# Tuning an antibody against a molybdopterin synthase subunit

The target, the Bacillus molybdopterin synthase sulfur carrier subunit: MITILLFANLREEVGSEKLAIIEKREMYVHQLKKWLKNNYQLQTLDKVMVAINEEFVTDEDIVKAGDIVAFIPPVSGG

The starting antibody Fv: VH: DVQLQESGPSLVKPSQTLSLTCSVTGDSITSNHWSWIRKFPGNRLEYMGYVSRRGDLIYNPSLKSRISITRDTSKNQYYLDLNSVTTEDTATYYCANGPVGYWGQGTLVTVSA VL: DIVLTQSPATLSVTPGNSVSLSCRASQSDDKYLHWYQQKSHESPRLLIKYISTRASGIPSRFSGSGSGTDFTLSINSVETEDFGMYFCQQSESLRPTFGGGTKLEIK

Structure prediction before any mutation:
């Protein structure tokens, strides 16, 4: 199970701060982003920072079962 | 300025284990993904597998029962072991960083009786 | 697995002319398609990453384009140093794969 944490406008767009995905395969961060975009019409994943288990990662890092993946949009004033 | 250099035997007998070392300079072994790729006679390239920055192993399914990739952070090296080789494993073997990046010089390994 | 099909297998060109090399993917790839050059007795050199971004030190006569399943490497005004093998590679999936290559040779 992969746990996804959503912040700010992403939380509002999905309607939840947390998603759980039953996945037995490893995937790139960019594949997870594509899955989220396809399933949740998200509009801002291009500029989103991603952390796996509280460590910032890139699109080519690997996500696996048991990971907690945070999607953190850039901070905006106001 | 990452540099990678393969080392190991140039001739291995069938049924033995092919063991290669990649020495990395200009980057820490824990800061990148590290790959083994081979080129067969006839210019066909095969991605054998890699170890991720976080230590995850991804192997080509066709090699999964025979391949092992390990790393040694104190020596800044990573390794390929390919068990039970046949003449069809004759190829030039490369180490490389990332899923896309810099490659080593390559080392020709011939599997022959 | 994603199969990459390169065409033509061999391309003969007179230096000074321009060429295009094709790579077709069996599945859609929206960013993670790369090009390498390999000259005789050398290791592969990264030319283009992420469809269209030139790697450091690569001359501007090399460019990449494409979308979906169809990708192109273009070489404007081929120079004698450009002859050799060209491979496309995908990292869209966790198991990267390579095309069969295109040999660029002097006509």
């Amino acid at each position: 199970m992969i746990t996804i944490l959503l912040f700010a406008n992403l939380r509002e767009e999905v309607g939840s701060e947390k998603l759980a995905i039953i996945e037995k395969r490893e995937m790139y961060v960019h594949q997870l982003k594509k899955w989220l975009k396809n399933n949740y019409q998200l509009q801002t994943l291009d500029k989103v920072m991603v952390a796996i288990n509280e460590e910032f990662v890139t699109d080519e890092d690997i996500v696996k079962a048991g990971d907690i993946v945070a999607f953190i949009p850039p901070v905006s004033g106001g | 300025d990452v540099q990678l250099q393969e080392s190991g035997p140039s001739l291995v007998k069938p049924s033995q284990t092919l063991s290669l070392t990649c020495s990395v300079t200009g980057d820490s072994i824990t800061s990148n993904h590290w790959s083994w790729i081979r080129k067969f006679p006839g210019n066909r390239l095969e991605y054998m597998g890699y170890v991720s920055r976080r230590g995850d192993l991804i192997y080509n399914p066709s090699l999964k029962s025979r391949i092992s990739i390990t790393r040694d952070t104190s020596k800044n090296q990573y390794y390929l072991d390919l068990n039970s080789v046949t003449t069809e494993d004759t190829a030039t073997y490369y180490c490389a960083n990332g899923p896309v990046g810099y490659w080593g010089q390559g080392t020709l390994v011939t599997v022959s009786a | 697995d994603i199969v990459l099909t390169q065409s033509p297998a061999t391309l003969s060109v007179t230096p000074g002319n321009s060429v295009s090399l094709s790579c077709r993917a069996s599945q859609s790839d929206d960013k993670y398609l790369h090009w390498y050059q390999q000259k005789s007795h050398e290791s592969p050199r990264l030319l283009i990453k992420y469809i269209s971004t030139r790697a450091s030190g690569i001359p501007s006569r090399f460019s990449g384009s494409g979308s979906g399943t169809d990708f192109t490497l273009s070489i404007n005004s081929v120079e004698t140093e450009d002859f050799g093998m060209y491979f496309c590679q995908q990292s869209e999936s966790l198991r990267p794969t390579f095309g069969g290559g295109t040999k660029l040779e002097i006509k």

Antibody residues are marked HC (heavy chain) or LC (light chain) and numbered sequentially along each chain. Unmarked residues belong to the target.

The site spanned strand residues E26, Y28, I62 and K64, helix residues H30, Q31 and K34, and acidic loop residues including E55, E60, D61 and D67. CDR-H2 reached the strands and loops, CDR-L3 met the strands and helix, and both chains converged on E60. Every structure and effect here was computed, with predicted interface quality standing in for measurement.

## The acidic loops

HC R53W lowered predicted affinity. The CDR-H2 arginine had formed salt bridges with E55 and D61, which a neutral indole cannot replace. The variant could not be placed reliably on the target.

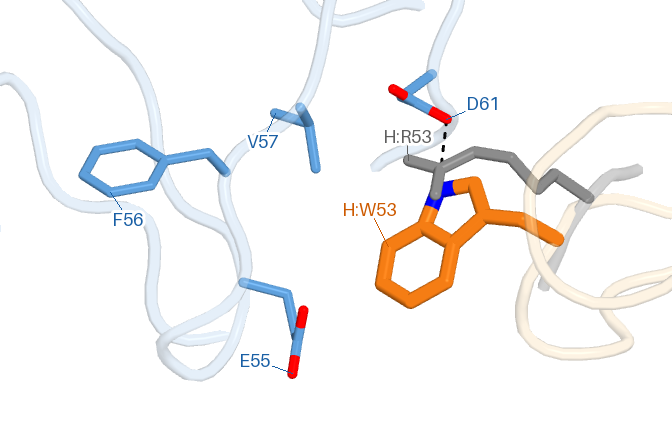
HC R53W near E55, F56, V57 and D61, with the old side chain gray, the new one orange and the target blue. Dashes in these pictures mark polar contacts in a single prediction; the text follows the consensus of the predictions, so the two can differ.

HC R54K + HC P99T + LC Y32E was predicted to be deleterious. HC R54 had bonded to D67 and the I62 backbone, HC P99 had rested against E60, and LC Y32 against H30. With no dependable model of the complex, the cause remained unclear.

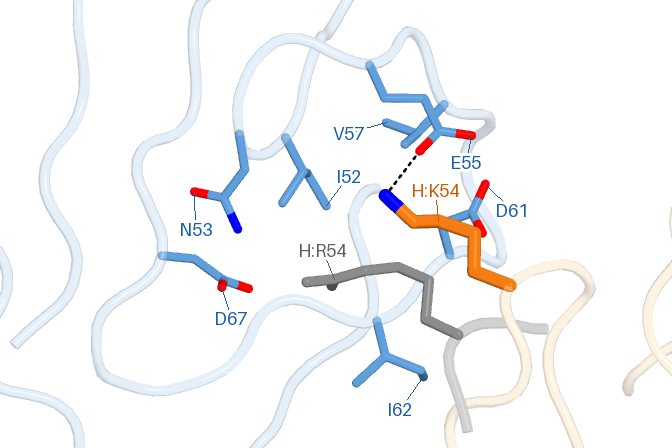
HC R54K with surrounding target residues, including I52, E55, I62 and D67.

LC K31T was predicted to be neutral, and the parent sequence stayed. The CDR-L1 lysine had only grazed D59, and threonine made no lasting contact, suggesting that this peripheral charge contributed little.

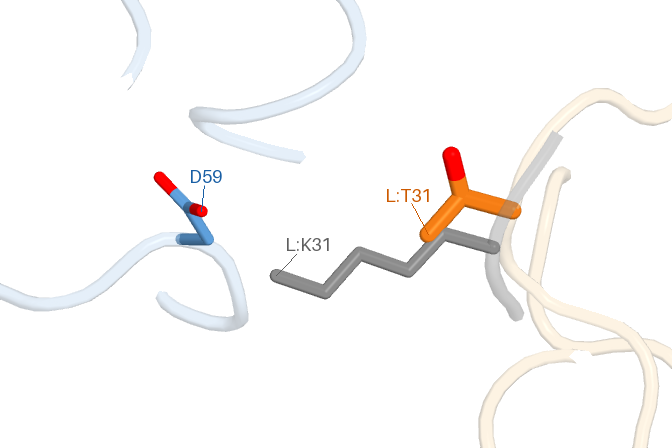
LC K31T beside D59.

## The surface around Y28 and H30

With HC Y50W, predicted affinity rose, and the variant became the parent sequence. Tyrosine had hydrogen-bonded to Y28 and leaned on I62, whereas tryptophan lay against both. Its broader ring probably suited this aromatic and aliphatic patch. HC R53 also gained contacts with D61 and the F56 backbone, and LC S93 a backbone hydrogen bond to Y28.

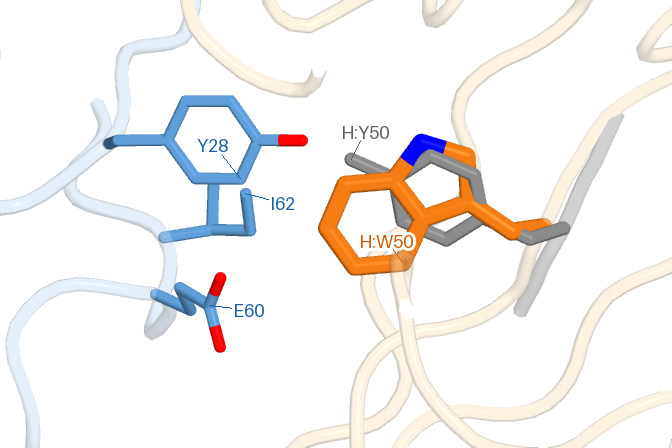
HC Y50W with Y28, E60 and I62.

The LC Y32D variant was predicted to bind more weakly. The short aspartate hardly reached H30, where the ring had rested, and brought negative charge toward an acidic surface. Elsewhere, HC R54 rearranged its contacts and LC Y50 stopped packing against E60.

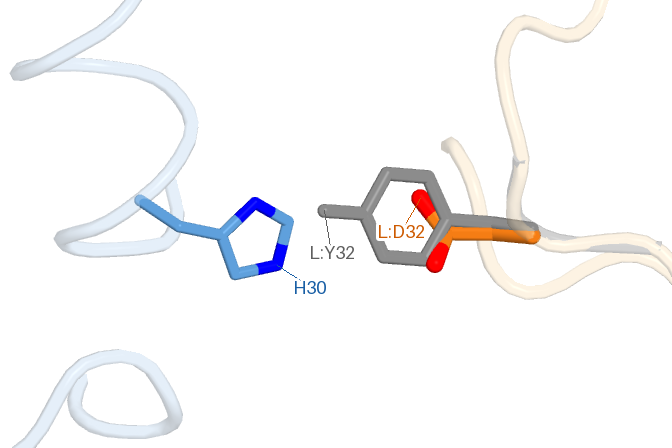
LC Y32D near H30, with the old binder superimposed on the new pose.

HC R54Y + LC Y32H + LC S93L sharply reduced predicted affinity. It removed the arginine that paired with D67, shrank the ring against H30, and enlarged a residue whose backbone bonded to Y28. No trustworthy pose emerged to tell these effects apart.

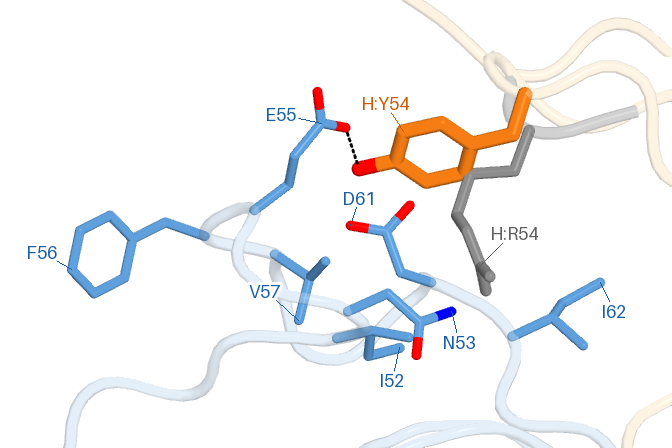
HC R54Y among target residues including I52, E55, D61 and I62.

Predicted affinity fell with LC Y32K. Lysine kept the contact with H30, but LC Y50 again lost its packing against E60, as did HC R53 against D61. Since either charge was unfavorable here, the tyrosine ring itself probably mattered.

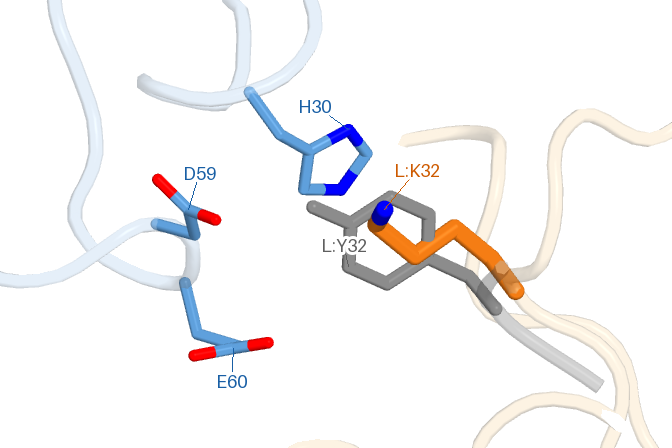
LC Y32K with H30, D59 and E60.

## The rim of E60

HC N32G + LC S91N was predicted to be beneficial and became the parent sequence. In CDR-L3, asparagine kept serine's backbone hydrogen bond to H30, while its longer amide side chain met Y28 and hydrogen-bonded to E60. HC position 32 made no stable target contact either way. The new contacts offer a plausible explanation, although asparagine was not tested alone.

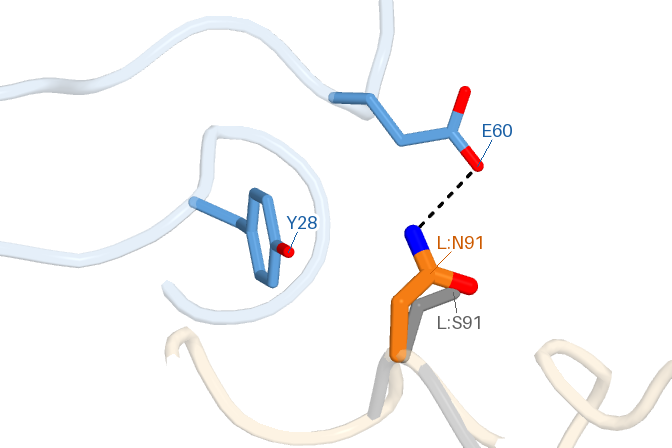
LC S91N with Y28 and E60.

HC G32N + HC L57V + HC V100P left predicted affinity about level and was not kept. HC positions 32 and 57 remained out of contact, while the new CDR-H3 proline just brushed E60. LC Y32 gained packing against E60, but LC L94 lost it against I62.

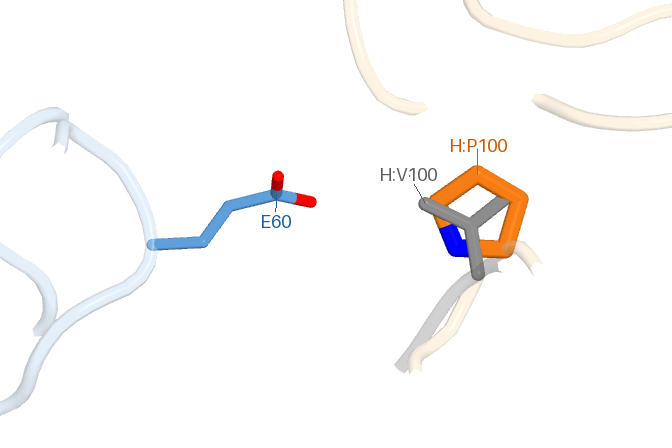
HC V100P beside E60.

HC I58V + LC Y32S + LC Y50Q was predicted to weaken binding. Valine scarcely reached the isoleucine's partner, I62. Serine gave up the tyrosine's hydrogen bond to D59 and most of its contact with H30. Glutamine lost the packing and hydrogen bond to E60, whose backbone also parted from HC H33. These losses probably outweighed new bonds to D46 and Y28.

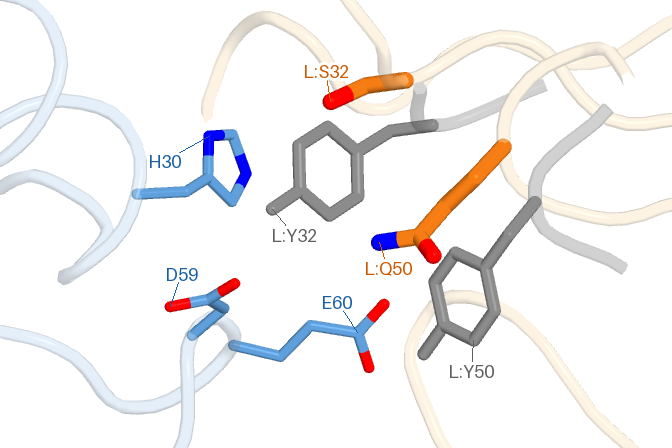
LC Y32S and LC Y50Q with H30, D59 and E60.

The HC L57V + HC V100P + LC P96L variant was predicted to bind more tightly, making it the parent sequence. HC V57 stayed out of contact, HC P100 skimmed E60, and LC L96 touched Y28 as lightly as proline had. LC Y32 again gained packing against E60. Both HC mutations had appeared in the earlier neutral variant, pointing to LC L96, the retained HC G32, or their combination. The contacts did little to explain the gain.

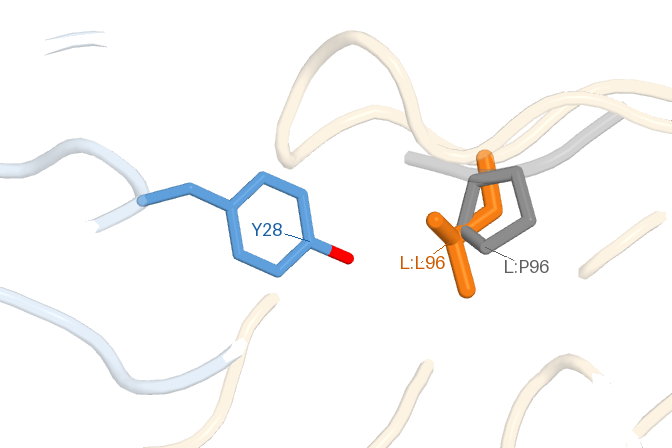
LC P96L beside Y28.

Predicted affinity dropped steeply with HC S52T + HC P99E + LC N91G. Threonine preserved serine's contact with I62. Glutamate lost proline's faint contact with E60 and may have been repelled by it. Glycine lost the asparagine's hydrogen bonds to H30 and E60 and most of its contact with Y28, a likely contributor to the drop.

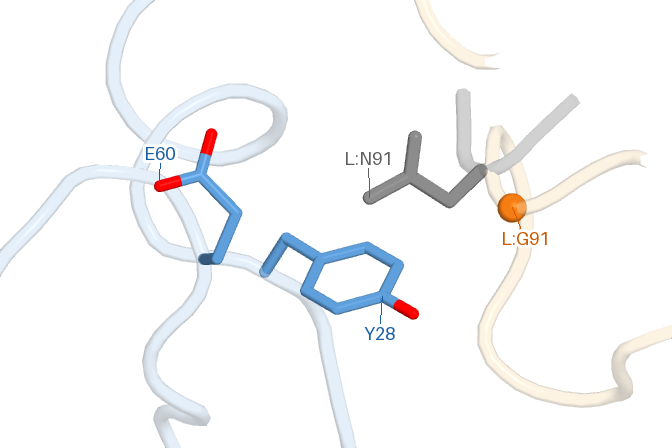
LC N91G with Y28 and E60.

## The heavy-chain loops and their neighbors

HC R53Y was predicted to be deleterious. Tyrosine still lay against D61, but the salt bridges to E55 and D61 were gone. Together with the tryptophan result, this suggested that bulk could not substitute for positive charge.

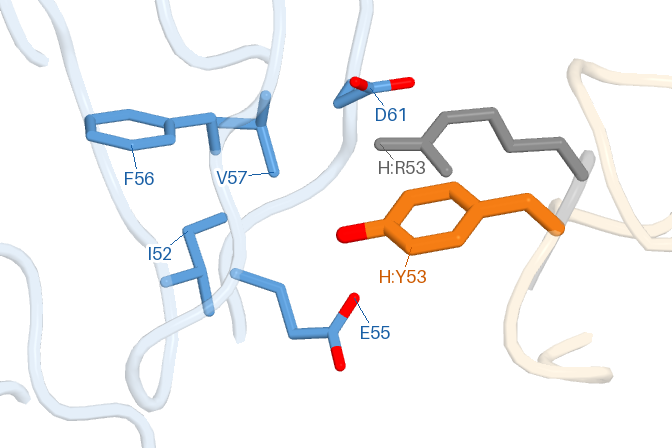
HC R53Y with I52, E55, F56, V57 and D61.

HC P99I lowered predicted affinity. Proline's marginal contact with E60 disappeared, and HC R53 no longer packed against D61. Such small changes explain little, though proline's rigidity may have helped shape CDR-H3.

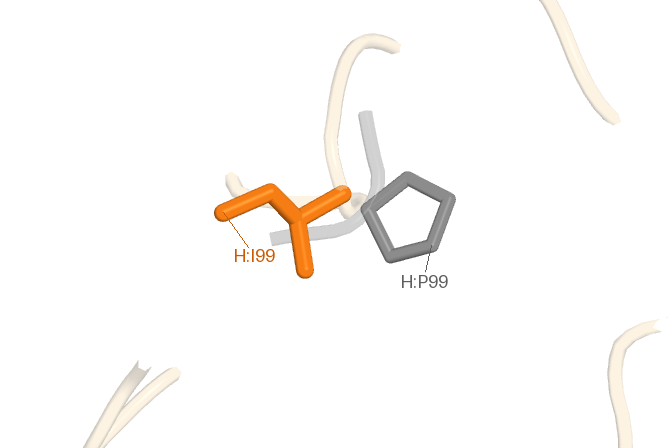
HC P99I, with no target residue close enough to draw.

Weaker binding was predicted for HC D56L + LC S93L. HC L56 traded the aspartate's salt bridge with K64 for packing against E26 and I62, while HC I58 lost its own contact with I62. LC position 93 stayed on the fringe of Y28 and Q31, but LC E92 lost its backbone bond to Q31. The added nonpolar contact apparently did not compensate.

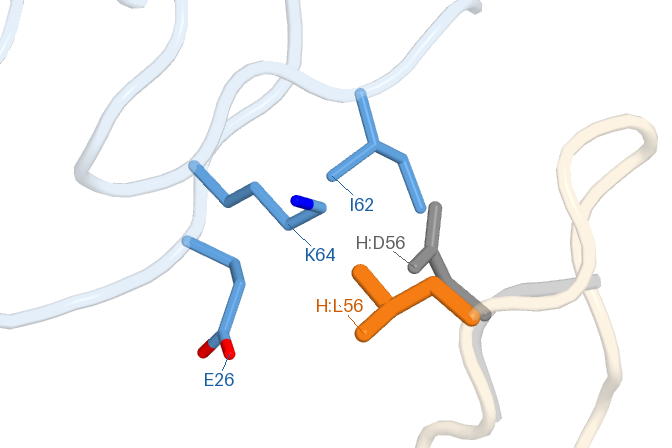
HC D56L with E26, I62 and K64.

HC R53Q + LC L94K caused a large fall in predicted affinity. Glutamine hydrogen-bonded to D61 but could form no salt bridges. Lysine kept contact with E26 and Y28 and bonded to the E26 backbone, yet lost leucine's contacts with M27 and I62. Both charge pairing and nonpolar coverage suffered, so either may have contributed.

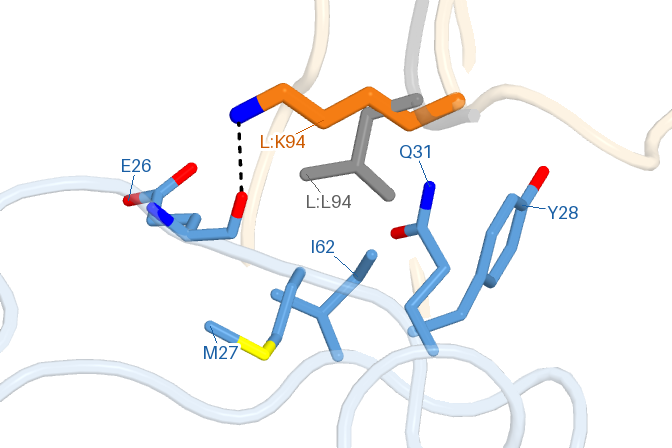
LC L94K with E26, M27, Y28, Q31 and I62.

## What the target wants

The best design carried HC N32G + HC Y50W + HC L57V + HC V100P + LC S91N + LC P96L. It was predicted to bind far more tightly than the start, with moderate confidence in the modelled interface.

Its sequence: VH: DVQLQESGPSLVKPSQTLSLTCSVTGDSITSGHWSWIRKFPGNRLEYMGWVSRRGDVIYNPSLKSRISITRDTSKNQYYLDLNSVTTEDTATYYCANGPPGYWGQGTLVTVSA VL: DIVLTQSPATLSVTPGNSVSLSCRASQSDDKYLHWYQQKSHESPRLLIKYISTRASGIPSRFSGSGSGTDFTLSINSVETEDFGMYFCQQNESLRLTFGGGTKLEIK

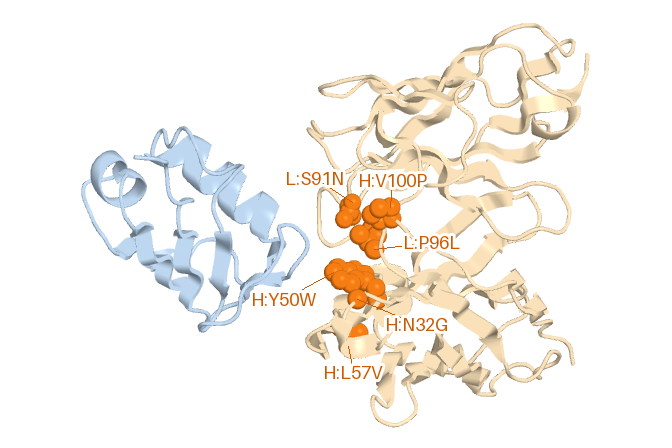
The final complex, with the target pale blue, the antibody pale orange and side chains that differ from the start as orange spheres.

The predictions favor nonpolar coverage of Y28 and I62, with tryptophan at HC 50 supported by HC I58 and LC L94. Around this patch they favor matched charges: HC R53 for E55 and D61, HC D56 for K64, and the untested LC E92 for K34. Near H30 and E60, they favor tyrosine at LC 32, and probably tyrosine at LC 50 and an amide at LC 91, with HC H33 bonding to the E60 backbone.

The clearest things to avoid are an aromatic in place of HC R53, a charge in place of LC Y32, and replacing HC P99. Losing HC R54 or HC D56, or trimming the side chains around E60, also looked unfavorable, though only in combination with other mutations.